# Minibinder substitutions against a sigma factor-like protein

The target was a sigma factor-like helix-turn-helix DNA-binding protein from Paenibacillaceae.

Target sequence: MMNKDPFYGARTYAVQYQLDHTKGVRKLLSDRYLIAERRYKGDTDASDILIDLSRAIDMASLSDKQAEAVALVYGYWQLTQQEAGQVMQVSQKQVSTYLTGAIRAITAVFKEWEYGQIIVELAWEEEADYVAESGSNPYSIHS

Starting minibinder: MDEEELLELYSIAFYAYDYIDYGEGEVSPEEMIRILERVIEVLKGVGSEEAREYLEEAEEALELMKRRYQ

Backbone model:
């Protein structure tokens, strides 16, 4: 039965995250706020995966520097590696080193939890871009 | 190659994502492409499961860099 809610009608597409590989974990981190903004409102695993990501970060036992880099680049501000380096007073390359170390540790947590591929439904990018253009949002400036 | 050396190669490939996503970096995009090609060559020679994961990311980064800057 089709849902006739006035917000229902955006076309969706599936995005896959292979959480037992660093590539998949990096992709999930990169898409963290996109998922929160664009997830399909039906019954999905989207809210669960964002919660699991937060738990995996906590369980990864990151160093203070790694945690700071993750918070700056993949947190609310979504800084570039260069901008994070300016904040942390380290080189952009050093930020990359902190982030890759963190990603490796987070991936190890997902592997220990026996995670594999996760699928998330998101609103169609063309429709989302159309809406976003009309009501610009500061947290999407890095796309 | 040990795990720390592999992580260093991954961090070099990861550095390219500022170029890909934001157009930001300290060296020219052409230099970054050459660096990525060298990292990929080294990773291909390792053969471990971890190296294969990093190689996949580095190859994707190289493709995206070339699409954006060439």
């Amino acid at each position: 039965m089709m849902n006739k809610d006035p917000f229902y009608g955006a076309r969706t597409y599936a995005v896959q995250y292979q959480l037992d590989h660093t590539k998949g974990v990096r992709k999930l981190l990169s898409d963290r706020y996109l998922i929160a903004e664009r997830r399909y409102k039906g019954d999905t695993d989207a809210s669960d995966i964002l919660i699991d990501l937060s738990r995996a970060i906590d369980m990864a036992s990151l160093s203070d520097k790694q945690a700071e880099a993750v918070a700056l680049v993949y947190g609310y501000w979504q800084l570039t590696q260069q901008e994070a380096g300016q904040v942390m007073q380290v080189s952009q390359k050093q930020v990359s080193t902190y982030l890759t170390g963190a990603i490796r540790a987070i991936t190890a947590v997902f592997k220990e939890w026996e995670y594999g591929q996760i699928i998330v439904e998101l609103a169609w990018e063309e429709e989302a871009d159309y809406v976003a253009e009309s009501g610009s949002n500061p947290y999407s400036i890095h796309s | 190659m040990d795990e720390e050396e592999l992580l260093e190669l991954y961090s070099i490939a990861f550095y390219a994502y500022d170029y890909i996503d934001y157009g930001e970096g300290e060296v020219s995009p052409e230099e970054m492409i050459r660096i990525l090609e060298r990292v990929i060559e080294v990773l291909k020679g390792v053969g471990s499961e971890e190296a294969r994961e990093y190689l996949e990311e580095a190859e994707e980064a190289l493709e995206l860099m070339k699409r954006r800057y060439q």

All structures, and every verdict on whether binding rose, fell or held steady, were computed rather than measured.

1. The first step combined Leu7Tyr and Tyr22Gln in the binder's helix 1. Leu7 had rested against target Thr100, Gly101 and Arg104, and Tyr22 against target Thr80. The pair was predicted to diminish binding sharply, so the starting design remained the parent, the best design so far. The variant could not be placed reliably on the target. Tyrosine may have crowded the leucine's site, or glutamine may have covered Thr80 poorly.

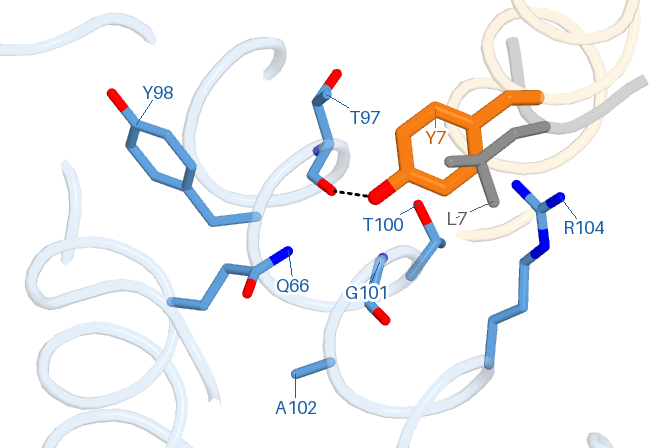
Leu7Tyr, with the old side chain gray, the new one orange, and target residues including Thr100, Gly101 and Arg104 blue. Each close-up shows one of several predicted models, with close polar atoms joined by dashes; a bond that most other predictions lack is treated as absent in the text.

2. Glu3Asp in helix 1 came with Glu60Lys in helix 3. Glu3 had only grazed target Arg104, whereas Glu60 had lain against target Lys23 in a salt bridge. Predicted binding was greatly diminished, and the parent was kept. No dependable complex emerged. Repulsion between the new lysine and Lys23 was a plausible cause, although Glu3Asp may have contributed.

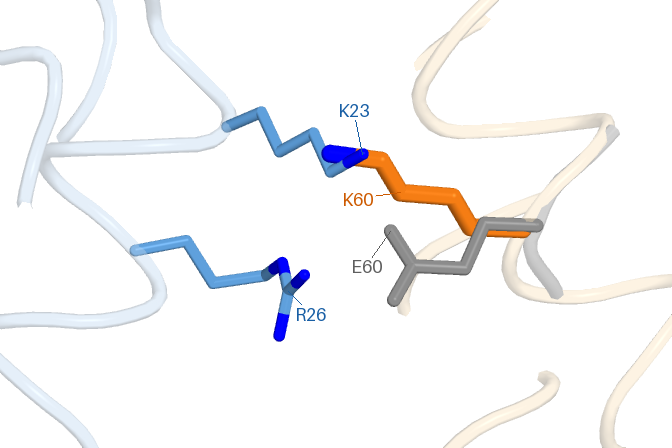
Glu60Lys, overlaid on the parent's pose, with target Lys23 and Arg26.

3. Tyr15Arg in helix 1 was paired with Tyr54Phe in helix 3. Tyr15 had touched target Gln92 and Lys93 and made a backbone hydrogen bond to Ser96, while Tyr54 had brushed target Thr22 and Arg104. This step was predicted to boost binding, and the variant became the parent. Arg15 kept only the Lys93 contact, Phe54 settled against Thr22, and binder Glu26 reached target Gln92. Losing the hydroxyl may have let ring 54 sit closer, but neither substitution was tested alone.

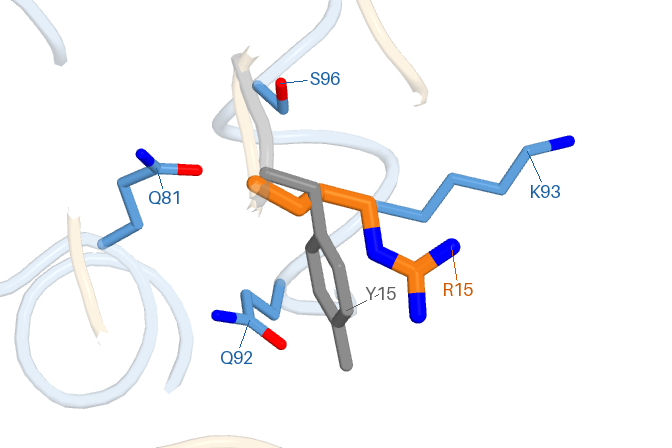
Tyr15Arg with target Gln81, Gln92, Lys93 and Ser96.

4. Glu26Ser and Glu53Ser shortened two acidic side chains. Glu26, in a loop, had touched target Gln92, and Glu53, in helix 3, had met target His21 and formed a salt bridge with Lys111. Together they were predicted to diminish binding severely and were dropped. The modelled placement was uncertain, but serine probably lacked the reach and charge to maintain those contacts.

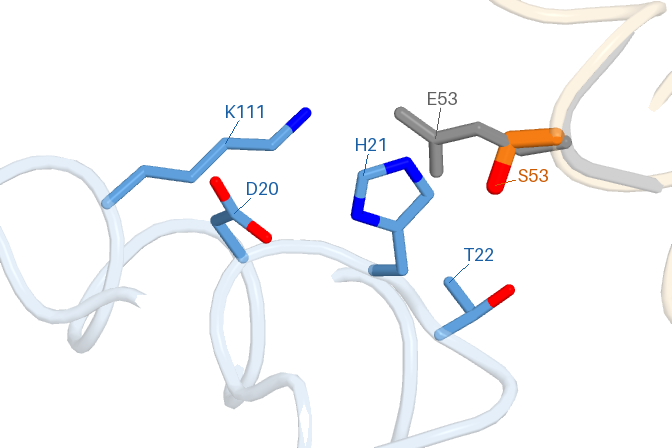
Glu53Ser, overlaid on the parent's pose, with target Asp20, His21, Thr22 and Lys111.

5. Phe14Met changed a helix 1 residue nestled among target Arg26, Gln81, Ser96, Leu99, Thr100 and Ile103, with a backbone hydrogen bond to Gln81. The prediction was for much diminished binding, and phenylalanine stayed. No convincing bound arrangement was found. Although also hydrophobic, flexible methionine probably could not fill this site as a broad, rigid ring did.

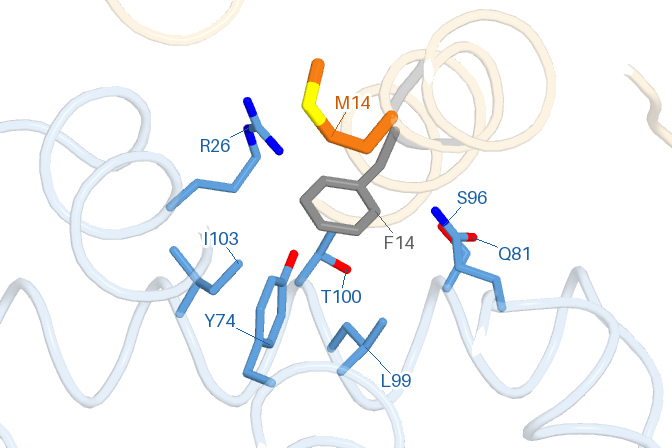
Phe14Met, overlaid on the parent's pose, with target residues including Arg26, Gln81, Leu99 and Ile103.

6. Asp18Pro altered helix 1 where aspartate had touched target Thr80 and Gln81 and hydrogen-bonded to Gln92 and the backbone of Gln81 and Gln82. It was predicted to diminish binding and was not kept. Pro18 retained only contact with Gln81, and binder Phe14 lost its backbone hydrogen bond. Elsewhere, binder Arg15 and Glu50 gained packing against target Ser96 and Arg104, respectively, and binder Glu24 no longer lay near target Glu83. These shifts apparently could not offset the lost hydrogen bonds, and proline may also have distorted the helix.

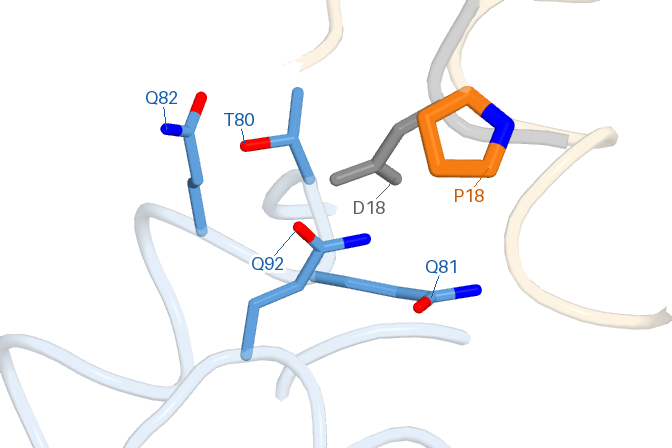
Asp18Pro with target Thr80, Gln81, Gln82 and Gln92.

7. Tyr22His exchanged the helix 1 ring that had leaned on target Thr80. Predicted binding was boosted, making this the new parent. His22 preserved the contact, and binder Glu24 now also lay against Thr80. The smaller ring may have left room for the neighbouring loop to approach.

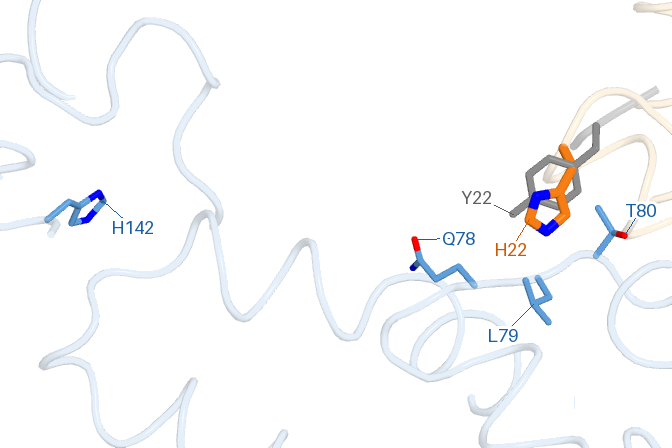
Tyr22His with target Gln78, Leu79, Thr80 and His142.

8. The next step joined Asp18Val to Glu50Lys. Asp18 had hydrogen-bonded to target Gln81, Gln82 and Gln92, and Glu50, in helix 3, had formed a salt bridge with target Arg104. The combination was predicted to diminish binding greatly, leaving the parent unchanged. No trustworthy pose resulted. Valine's side chain cannot hydrogen-bond and lysine could repel Arg104, so either might have been responsible.

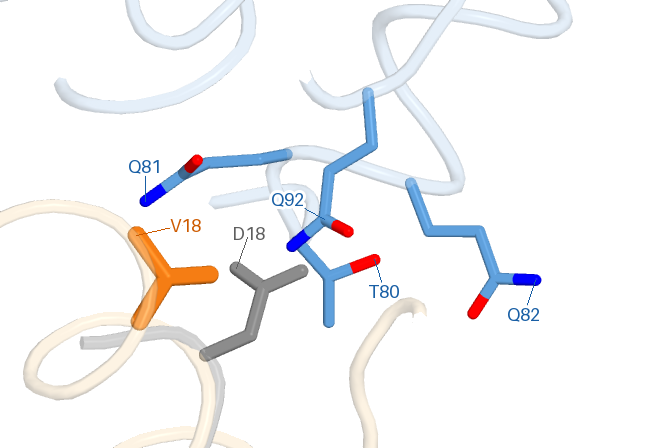
Asp18Val, overlaid on the parent's pose, with target Thr80, Gln81, Gln82 and Gln92.

9. Gly25Arg added a long side chain at a loop position that had scarcely met target Gln82. Binding was predicted to diminish steeply, and glycine was retained. The variant's placement was unresolved, and so faint an original contact did not explain the result. The loop may have needed a backbone shape that glycine adopts most easily.

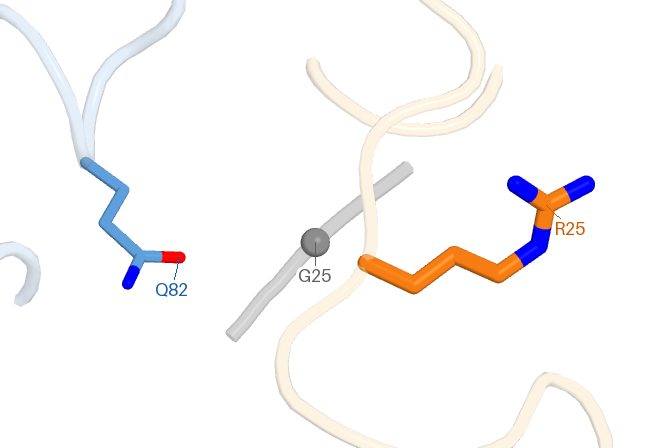
Gly25Arg with target Gln82.

10. Glu24Asp shortened a loop residue that had touched target Thr80 while lying near the like charge of target Glu83. Predicted binding was essentially unchanged, so the parent kept glutamate. Asp24 made no consistent target contact. Perhaps lost packing and relieved repulsion cancelled out, or neither mattered much.

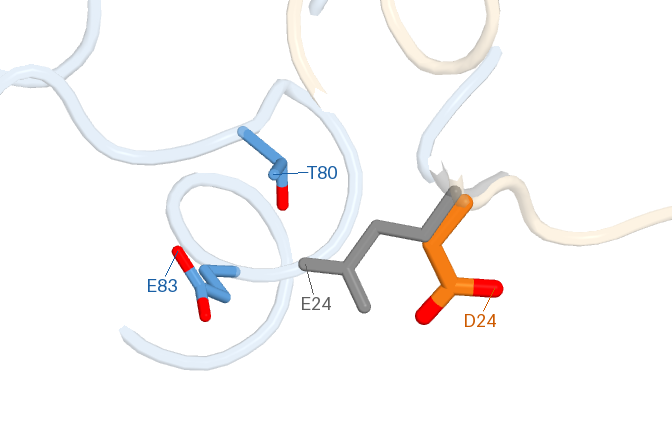
Glu24Asp with target Thr80 and Glu83.

11. Glu50Asn put a shorter, neutral amide in place of the acid paired with target Arg104. This alone was predicted to diminish binding heavily, and it was discarded. New contacts could not be assigned with confidence. As with lysine in step 8, the position had lost its negative charge, suggesting that the salt bridge mattered.

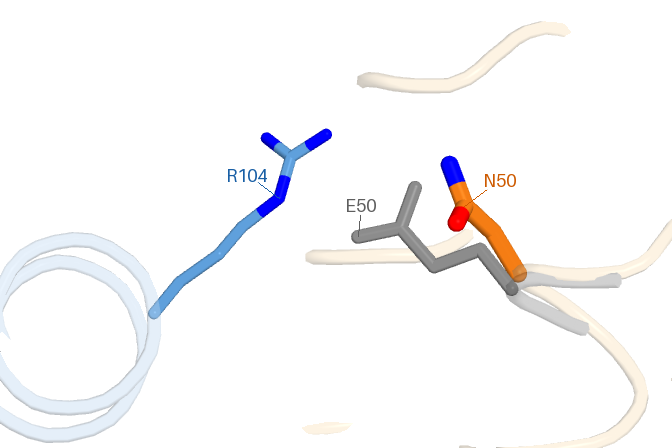
Glu50Asn, overlaid on the parent's pose, with target Arg104.

12. Tyr17Ala removed a helix 1 ring that had lain against target Arg26. Strongly diminished binding was predicted, and the parent stood. The variant had no well-defined position on the target. Alanine's methyl group was probably too small to replace the flat surface that tyrosine offered the arginine.

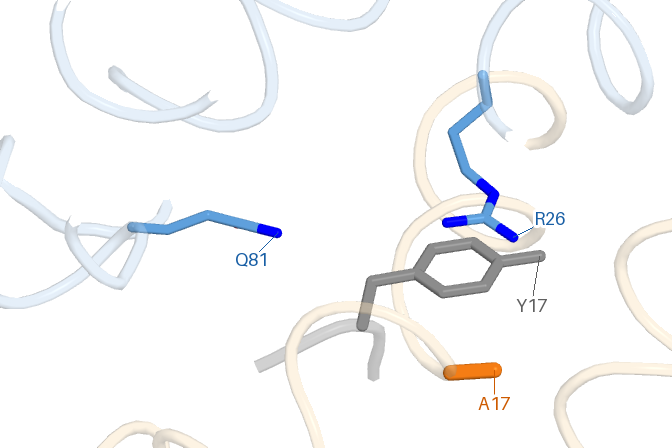
Tyr17Ala, overlaid on the parent's pose, with target Arg26 and Gln81.

13. Glu60Ala trimmed the side chain that had packed and paired with target Lys23. It was predicted to diminish binding sharply and was not carried forward. The bound structure was again uncertain. Since alanine added no positive charge, losing the glutamate's interactions could explain both this result and step 2 without any repulsion.

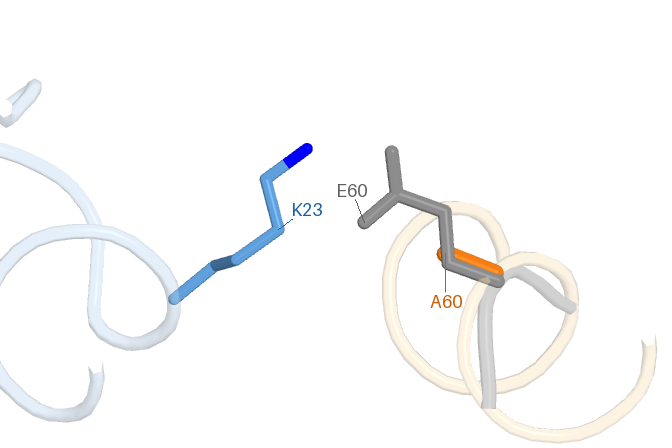
Glu60Ala, overlaid on the parent's pose, with target Lys23.

14. Leu7Lys was combined with Glu57Asp. In this parent, Leu7 had contacted target Thr100 and Arg104, while Glu57, in helix 3, had hydrogen-bonded to target Thr22, touched Lys23 and formed a salt bridge with Arg26. Predicted binding diminished greatly, and both were dropped. No reliable complex was obtained. Lysine may have repelled Arg104, or aspartate may have fallen short of its partners.

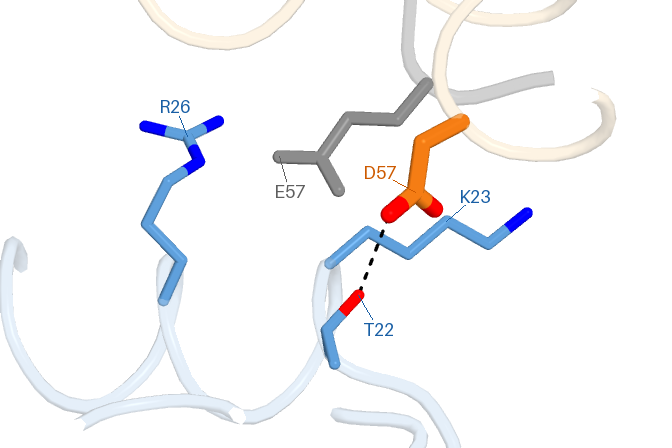
Glu57Asp with target Thr22, Lys23 and Arg26.

15. Glu8Trp in helix 1 accompanied Glu26Lys in the loop. Glu8 had formed a salt bridge with target Lys93, and Glu26 had rested against target Gln82 and Gln92. The two were predicted to diminish binding severely, so the parent was retained. With no credible pose to inspect, the lost salt bridge and the loop's reversed charge both remained possible causes.

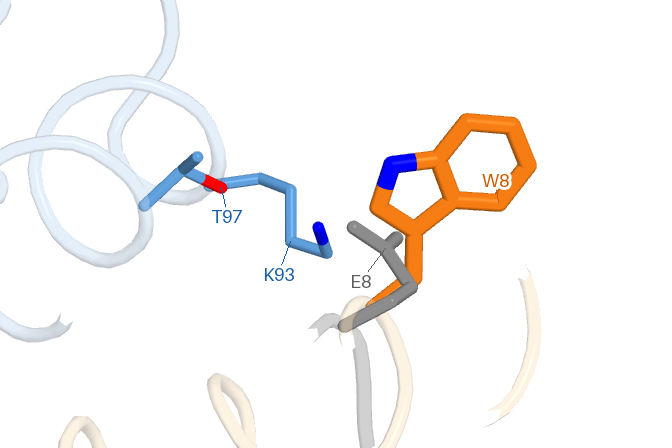
Glu8Trp, overlaid on the parent's pose, with target Lys93 and Thr97.

16. Tyr10Trp enlarged a helix 1 aromatic that had sat against target Thr22 and Thr100. The substitution was predicted to boost binding and was adopted. Trp10 held both contacts and added target Ile103. Its larger ring system probably covered more of the hydrophobic patch shared with binder Phe14.

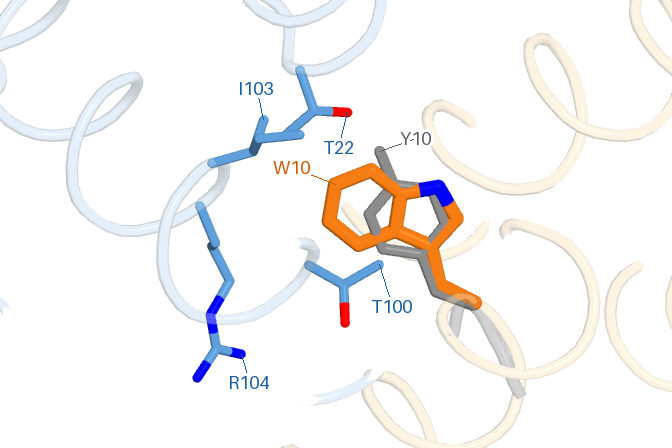
Tyr10Trp with target Thr22, Thr100, Ile103 and Arg104.

The best design came from step 16 and carried Tyr10Trp, Tyr15Arg, Tyr22His and Tyr54Phe. Together, these were predicted to boost binding greatly over the start.

Final sequence: MDEEELLELWSIAFRAYDYIDHGEGEVSPEEMIRILERVIEVLKGVGSEEAREFLEEAEEALELMKRRYQ

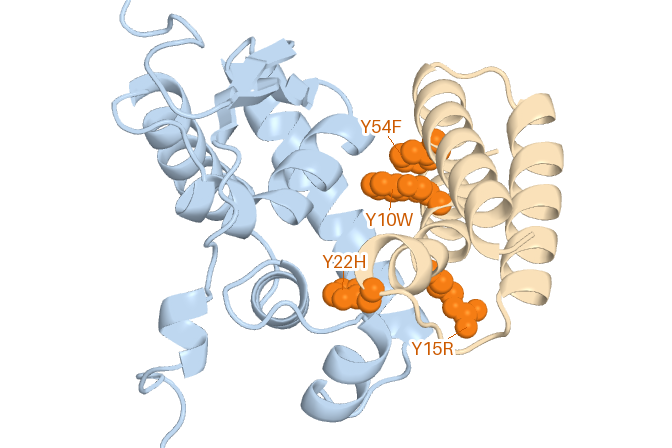
The final complex, with the target pale blue, the binder pale orange and the substituted side chains as orange spheres.

The predictions favored a binder whose helix 1 covered the target's Leu99, Thr100 and Ile103 patch with aromatic rings: phenylalanine at 14 and tryptophan at 10. Around these, single substitutions supported tyrosine at 17 against target Arg26, aspartate at 18 to hydrogen-bond with the target backbone at Gln81 and Gln82, and histidine at 22 beside target Thr80. Binder Arg15 and Phe54 were supported only as a pair.

In helix 3, the predictions favored acids facing the target's basic residues, most clearly binder Glu50 opposite target Arg104 and binder Glu60 opposite target Lys23. Binder Leu7, Glu8, Glu26, Glu53 and Glu57 also appeared worth keeping, though each was changed only alongside another residue, while position 24 tolerated either acid. The changes to avoid, by these predictions, were neutralizing or reversing the salt-bridging acids, removing the rings at 14 or 17, putting proline at 18, and replacing the loop's Gly25 with arginine.